Minibinder variants against a bacterial SH3b domain-containing protein

The target is a bacterial SH3b domain-containing protein.

Target sequence: MLLGPVFASMASVGKENVNVRSAPSLKAEVLFQIRFGYPVEVEKTEGAWVQIKDWDNKTGWVYRSLINDKVQTALVIPELVNIRRGPGLKHEVVNQAESGEVYKIFEEKDGWVKIGYYLENEVIGWVRSDMVWGNESRPDHTAGK

Starting binder sequence: MKKIERIEQLAKEEKELEKLQKEHAKKEKEGKLTKEFEPKTNKQKRKVMHLYARIENYNDENL

Predicted starting complex, target first:
Amino acid sequence: MLLGPVFASMASVGKENVNVRSAPSLKAEVLFQIRFGYPVEVEKTEGAWVQIKDWDNKTGWVYRSLINDKVQTALVIPELVNIRRGPGLKHEVVNQAESGEVYKIFEEKDGWVKIGYYLENEVIGWVRSDMVWGNESRPDHTAGK
Amino acid sequence: MKKIERIEQLAKEEKELEKLQKEHAKKEKEGKLTKEFEPKTNKQKRKVMHLYARIENYNDENL
């Protein structure tokens, strides 16, 4: 988007059981499958295909119409993560999230990510940014290339 | 995961929701709801709703 620093493009998967393929072709081998809402980093685009990378550094090609670049999501990494009323450890814990859960990202502030329900578009609280994968403010995603 | 496996998962999660709804109602009636327990039924309800949406938005064309 910007002509200055190149930003990695964080997106989410807009369909269930999306194939990640070895090449940008419907005839290419399916390497693995990813679910509705799964966060991905878009590395590049070739025609109707995008090359993605996930939290585990797995890569491959996804049909572009299956990717939602307008919604960013956070994948919870540790076994259990506190969800707090505000961005900071002083704020009350109001809920908990488990590893593998995926939430829509609404905002980032001071090392915290405001998350909530994708379908309801409903905020549920804040988690530490180092507990999730998929936000754009991570150092790796804000650096130019 | 195949669509049929997601449908089977939905059935399992719906049974868990029913179980949690009964437990929630019992704890509420008895005044035993804790902050740790209180969100469980609502969280499971949303898990079921989300899974339903995943089935409705399945990559049926296998793109």

Nothing here is measured; all structures and effects on binding are computed predictions.

Step 1 is N59G, in the binder's C-terminal loop, where Asn59 hydrogen bonds to the backbone of target Glu16 and Asn17. On this prediction, N59G would make binding stronger. Gly59 only grazes target Lys15 and Glu16, and binder Asn62 loses its hydrogen bonds to target Asn19. These losses do not explain the gain, though glycine may relieve strain in the loop. The variant becomes the parent sequence.

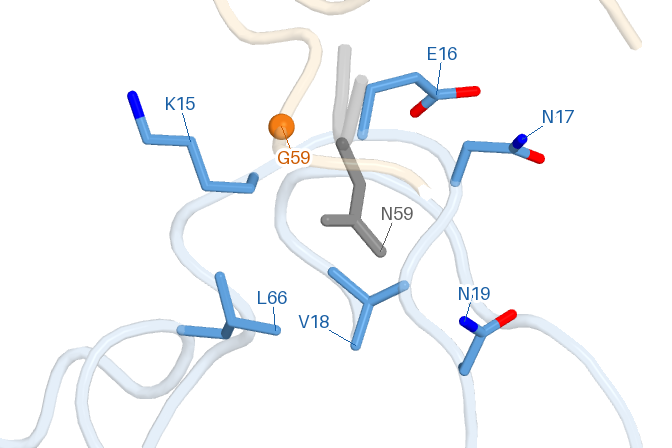
N59G with the old side chain in gray, the new residue in orange, and target Lys15, Glu16, Asn17 and Asn19 in blue. Only one of the repeated predictions is pictured each time, with dashes for its possible hydrogen bonds; the text follows the consensus of the predictions, so the two can differ.

Step 2 is L63M, at the binder's C-terminus. Leu63 rests against target Tyr63 and Leu66, and its backbone hydrogen bonds to target Arg21. Predicted affinity following L63M decreases sharply relative to the parent sequence. The variant has no reliable placement on the target, suggesting that this hydrophobic patch suits branched leucine better than the longer, more flexible methionine. Leu63 stays.

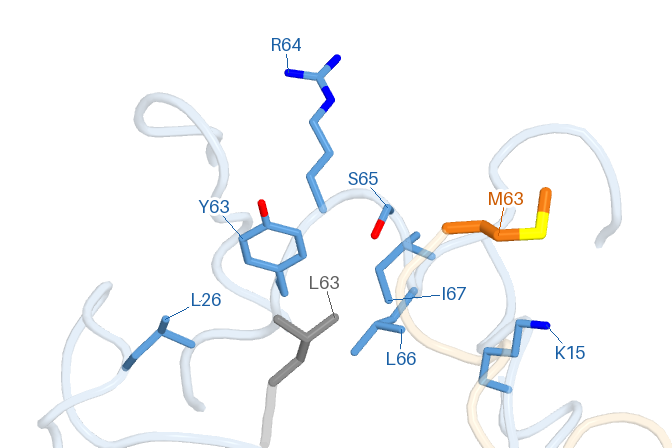
L63M overlaid on the parent's pose, near target Leu26, Tyr63 and Leu66.

Step 3 is M1H, at the other end of the binder, where Met1 makes only faint contact with target Asn17. With M1H, the modelled association seems to deteriorate badly, and the binder's position becomes uncertain. So slight a contact does not account for so large an effect. Met1 is kept.

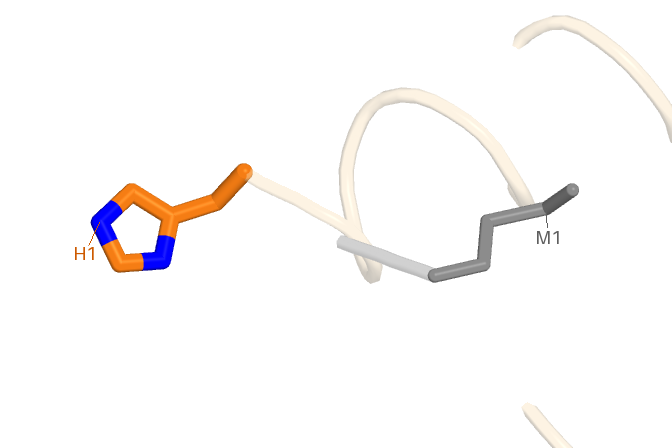
M1H overlaid on the parent's pose, with no target residue close enough to draw.

Step 4 is E56L, in the binder's second helix. Glu56 has no persistent partner on the target. Relative to the parent sequence, the substitution greatly reduces computed binding, leaving no well-defined complex. The contacts offer no explanation, although a hydrophobic side chain may be poorly suited to a position that probably faces water. Glu56 remains.

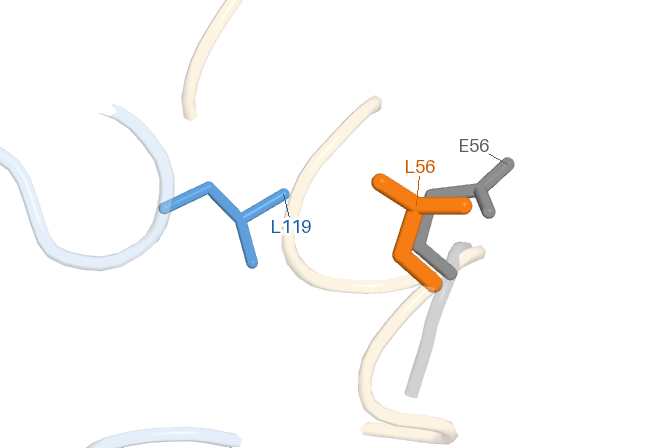
E56L superimposed on the parent's pose, beside target Leu119.

Step 5 is N57L, at the end of the second helix. Binder Asn57 lies against target Phe36 and shares a backbone-to-backbone hydrogen bond with target Glu16. The N57L variant is predicted to bind far worse and cannot be placed with confidence. Leucine could in principle make the same backbone bond, so asparagine's small polar side chain may be what shapes the helix end for it. The substitution is dropped.

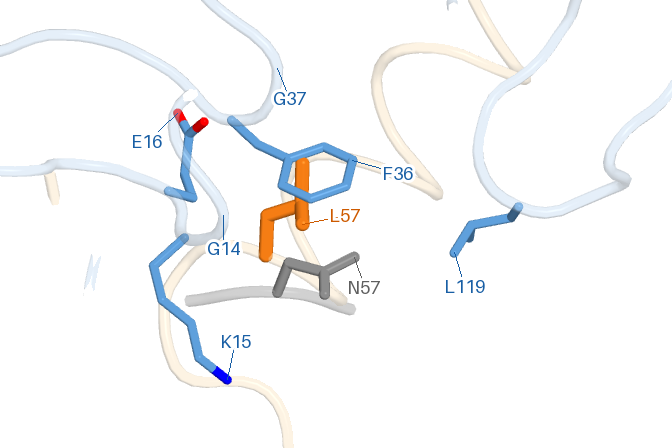
N57L overlaid on the parent's pose, with target Lys15, Glu16, Phe36 and Leu119.

Step 6 is R46L, in the second helix. Binder Arg46 forms a salt bridge with target Glu101 and hydrogen bonds to target Asn95, Tyr103 and the Gln96 backbone. Swap in R46L and the design ends up a much weaker binder in the prediction, with no dependable bound arrangement. Leucine's side chain has neither charge nor hydrogen bond donors, so loss of this polar network is the likely cause. Arg46 stays.

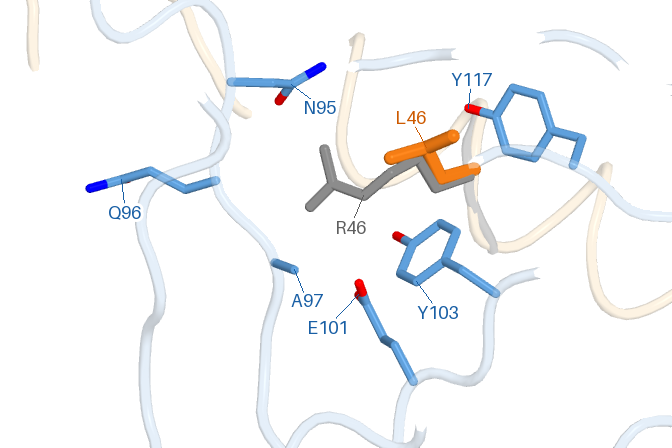
R46L superimposed on the parent's pose, among target Asn95, Gln96, Glu101 and Tyr103.

Step 7 is Y52L, at a second-helix position where tyrosine just brushes target Leu119. By this calculation, Y52L would make binding far weaker. No trustworthy pose emerges. Placing one leucine near another might be expected to add hydrophobic contact, and the marginal original contact leaves the loss unexplained. The parent sequence is unchanged.

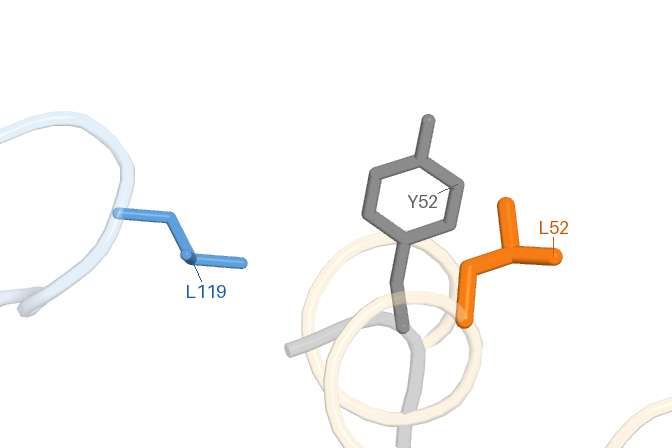
Y52L beside target Leu119.

Step 8 is Y52K, which replaces the same tyrosine at the edge of target Leu119 with a flexible, positively charged residue. With the parent sequence as reference, predicted affinity increases. Lys52 also only skims Leu119, so contacts do not explain the difference. Lysine and tyrosine both have a polar tip that leucine lacks, which may suit a partly exposed site. Y52K joins N59G in the parent sequence.

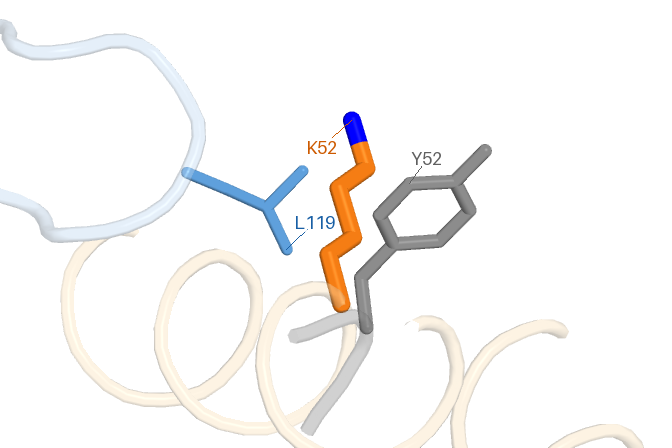
Y52K beside target Leu119.

Step 9 is P39L, earlier in the second helix, where Pro39 makes no consistent contact with the target. With P39L, the modelled association seems to improve. Leu39 settles against target Asn95 and Gln96. Binder Lys35 gains a salt bridge to target Glu92 and a hydrogen bond to the target's Val93 backbone, while binder Asn42 bonds to the target's Val94 backbone. Removing proline probably regularizes the helix, though that effect cannot be separated from leucine's own packing. P39L is carried forward.

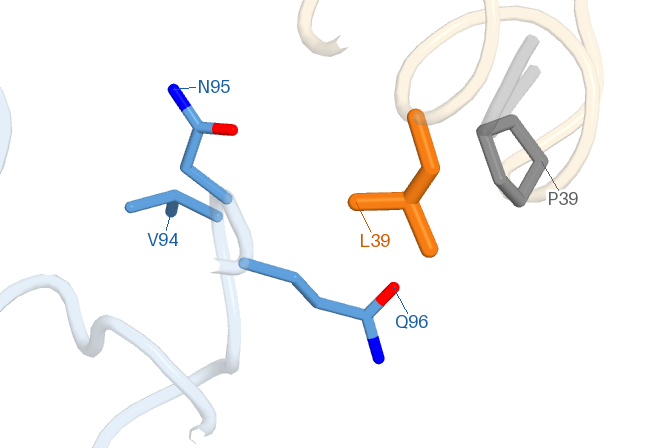
P39L alongside target Val94, Asn95 and Gln96.

Step 10 is M49Q, where the binder's second-helix methionine sits against target Tyr117 and Leu119. What this does to computed binding is essentially nothing. Gln49 keeps both contacts, suggesting that an unbranched side chain of similar length can serve even with a polar end. The parent sequence retains Met49.

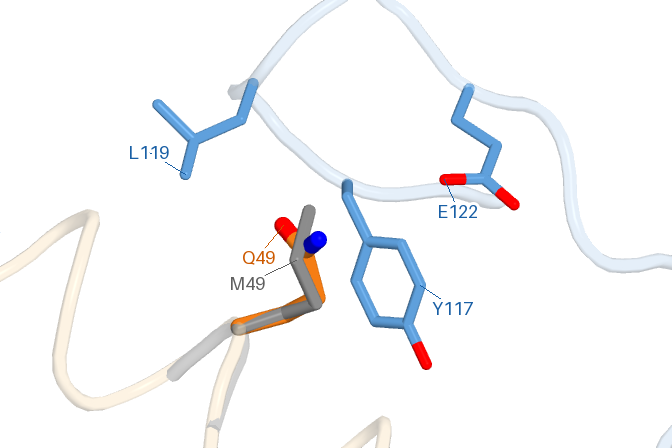
M49Q with target Tyr117, Leu119 and Glu122.

Step 11 is E56D, shortening binder Glu56, which in the current parent sequence lightly touches target Leu119. The E56D variant is predicted to bind about as well. Asp56 makes the same glancing contact. Taken with E56L, this suggests that charge or polarity matters more here than length. Glu56 is kept.

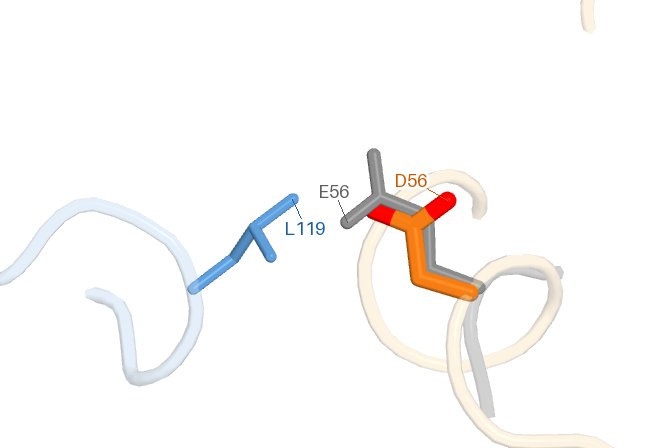
E56D near target Leu119.

Step 12 is K43R, in the second helix, where binder Lys43 forms a salt bridge with target Glu98. Swap in K43R and the design is expected to bind much like the parent sequence. Arg43 preserves the bridge and adds some packing against Glu98, so either positive residue appears sufficient. Lys43 stays.

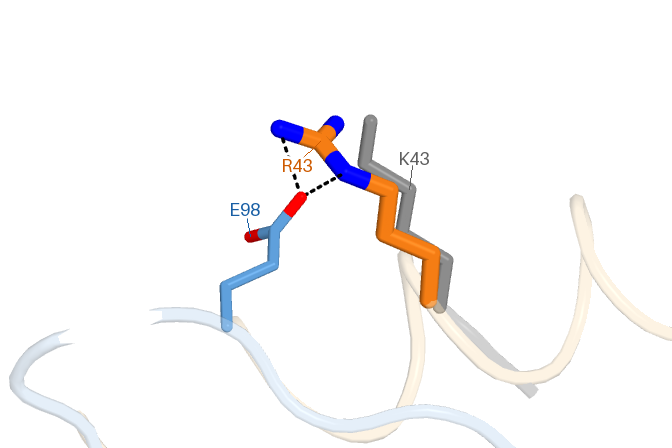
K43R opposite target Glu98.

Step 13 is R54A, late in the second helix. Binder Arg54 contacts target Glu16 and Arg35, forming a salt bridge with the first while sitting near the like charge of the second. On this prediction, R54A would make binding no different. Ala54 still touches Glu16, binder Arg6 now leans against it too, and binder Arg46 loses a salt bridge it has in the current parent to target Glu98. Removing an attraction and a repulsion together may roughly cancel out. Arg54 is retained.

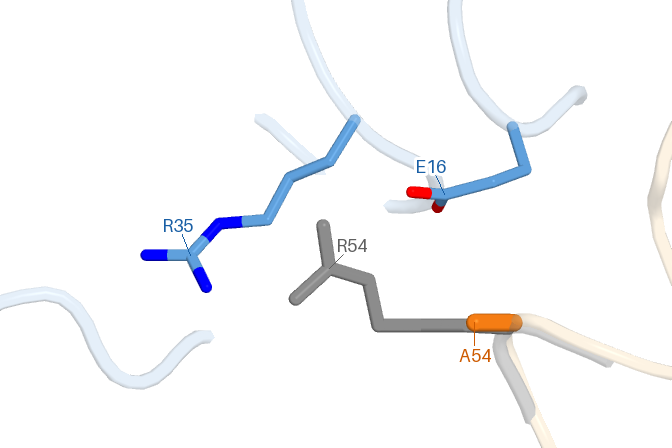
R54A with target Glu16 and Arg35.

Step 14 is N62Y, in the C-terminal loop, where binder Asn62 hydrogen bonds through its backbone to target Arg21. Predicted affinity following N62Y is maintained. Tyr62 makes the same bond and its ring finds no new partner, consistent with a position that works through the main chain. The substitution is not carried forward.

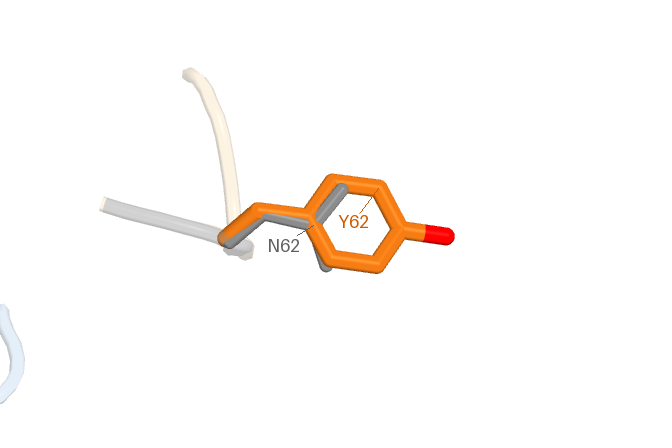
N62Y, with no target residue close enough to draw.

Step 15 is H50Q, in the second helix. Binder His50 lies against target Glu101 and Tyr103 and hydrogen bonds to the tyrosine. With H50Q, the modelled association seems to hold. Gln50 bonds instead to target Arg35 and the Val102 backbone, while binder Arg46 picks up a bond to target Tyr103 and loses its bridge to Glu98. One set of polar contacts apparently compensates for another. His50 stays.

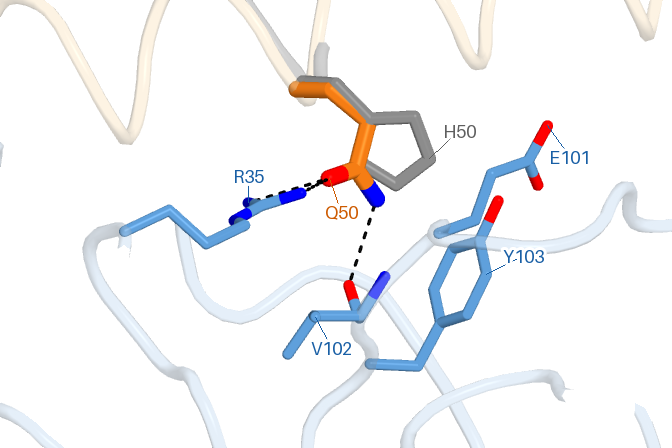
H50Q among target Arg35, Glu101, Val102 and Tyr103.

Step 16 is K45M, at a second-helix lysine that forms a salt bridge with target Glu122. Its computed effect is to reduce binding greatly relative to the parent sequence, and the binder has no convincing position on the target. Methionine offers similar reach without the charge, which points to the salt bridge as an important anchor. Lys45 is kept.

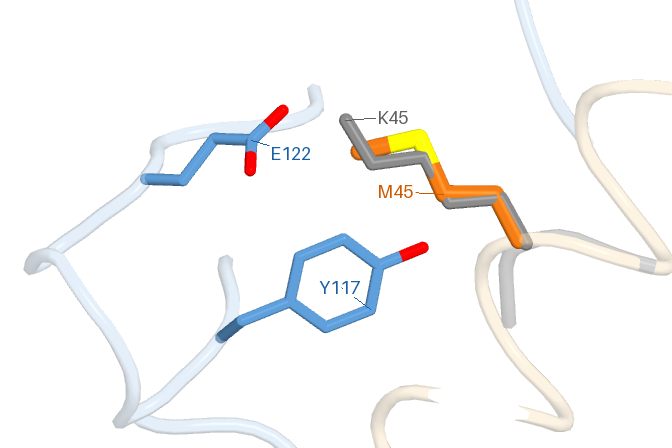
K45M overlaid on the parent's pose, near target Tyr117 and Glu122.

Step 17 is H50R, again replacing the histidine that contacts target Glu101 and Tyr103. The H50R variant is predicted to bind about as well as the parent sequence. Arg50 keeps the packing and the Tyr103 hydrogen bond and adds a salt bridge to Glu101. Binder Arg46 gains a bond to Tyr103 but gives up its packing against target Gln96 and its bridge to Glu98, so the gains may be offset. His50 remains.

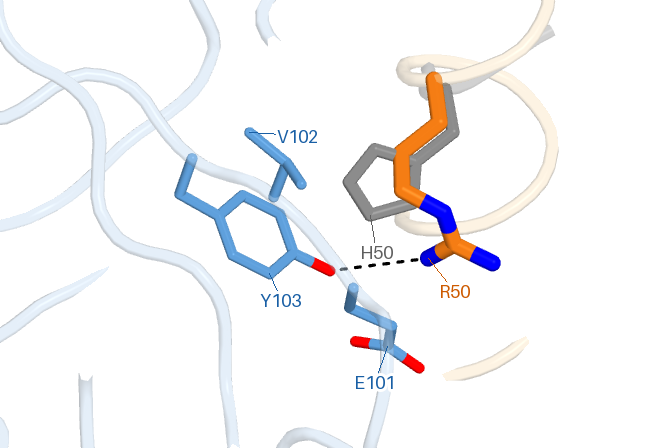
H50R with target Glu101, Val102 and Tyr103.

Step 18 is M49L, at the methionine that spans target Tyr117 and Leu119. Swap in M49L and the design ends up a weaker binder in the prediction. Leu49 contacts Tyr117 but no longer Leu119. Since glutamine keeps both contacts, reach and an unbranched shape seem to count for more here than hydrophobicity. Met49 stays.

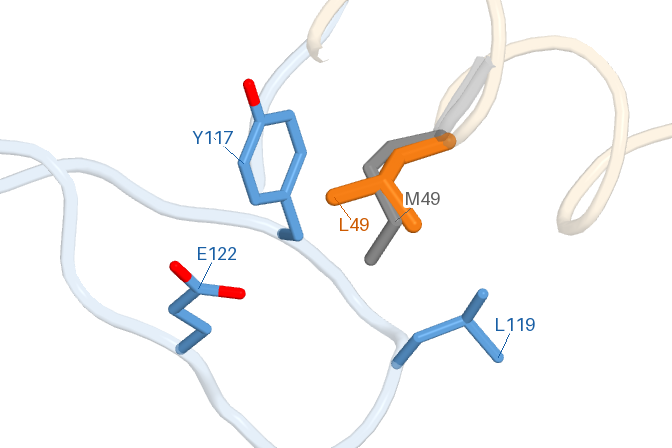
M49L with target Tyr117, Leu119 and Glu122.

The best-ranked design in the series is N59G+Y52K+P39L. It is predicted to bind far better than the starting binder, and its interface is modelled with confidence.

Final binder sequence: MKKIERIEQLAKEEKELEKLQKEHAKKEKEGKLTKEFELKTNKQKRKVMHLKARIENYGDENL

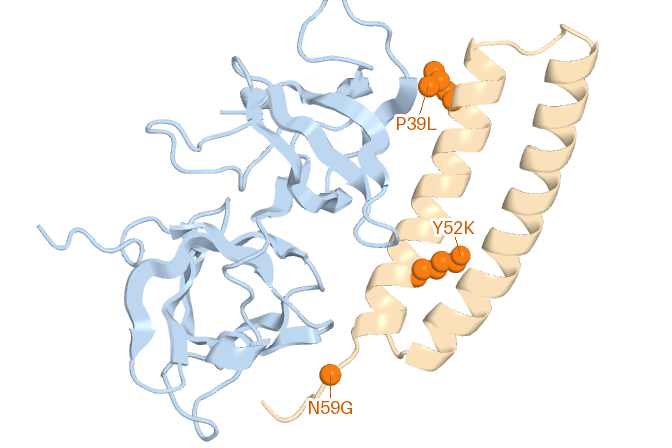
The whole final complex, with the target in pale blue, the binder in pale orange and the side chains that differ from the start as orange spheres.

The predictions favor a helix that presents positive side chains to this target's glutamates. Binder Lys45 pairs with target Glu122, and binder Arg46 ties together target Asn95, Gln96, Glu98 and Glu101; a hydrophobic replacement at either is very costly. Binder position 43 can meet target Glu98 with lysine or arginine, and position 50 accepts histidine, glutamine or arginine, all able to hydrogen bond. The charge at position 54, close to target Arg35, appears dispensable.

For packing, the predictions favor leucine over proline at binder position 39, against target Asn95 and Gln96, and a long unbranched side chain at 49 that reaches both target Tyr117 and Leu119. Toward the binder's C-terminus, they favor asparagine at 57 against target Phe36, glycine at 59, and leucine at 63 against target Tyr63 and Leu66. Backbone hydrogen bonds link this stretch to target Glu16, Asn19 and Arg21, and binder position 62 takes either asparagine or tyrosine.

At the margin near target Leu119, the predictions favor lysine at binder position 52 and an acidic residue at 56. They argue against leucine at binder positions 46, 49, 52, 56 and 57, methionine at 45 and 63, and, for reasons the contacts do not reveal, histidine at position 1.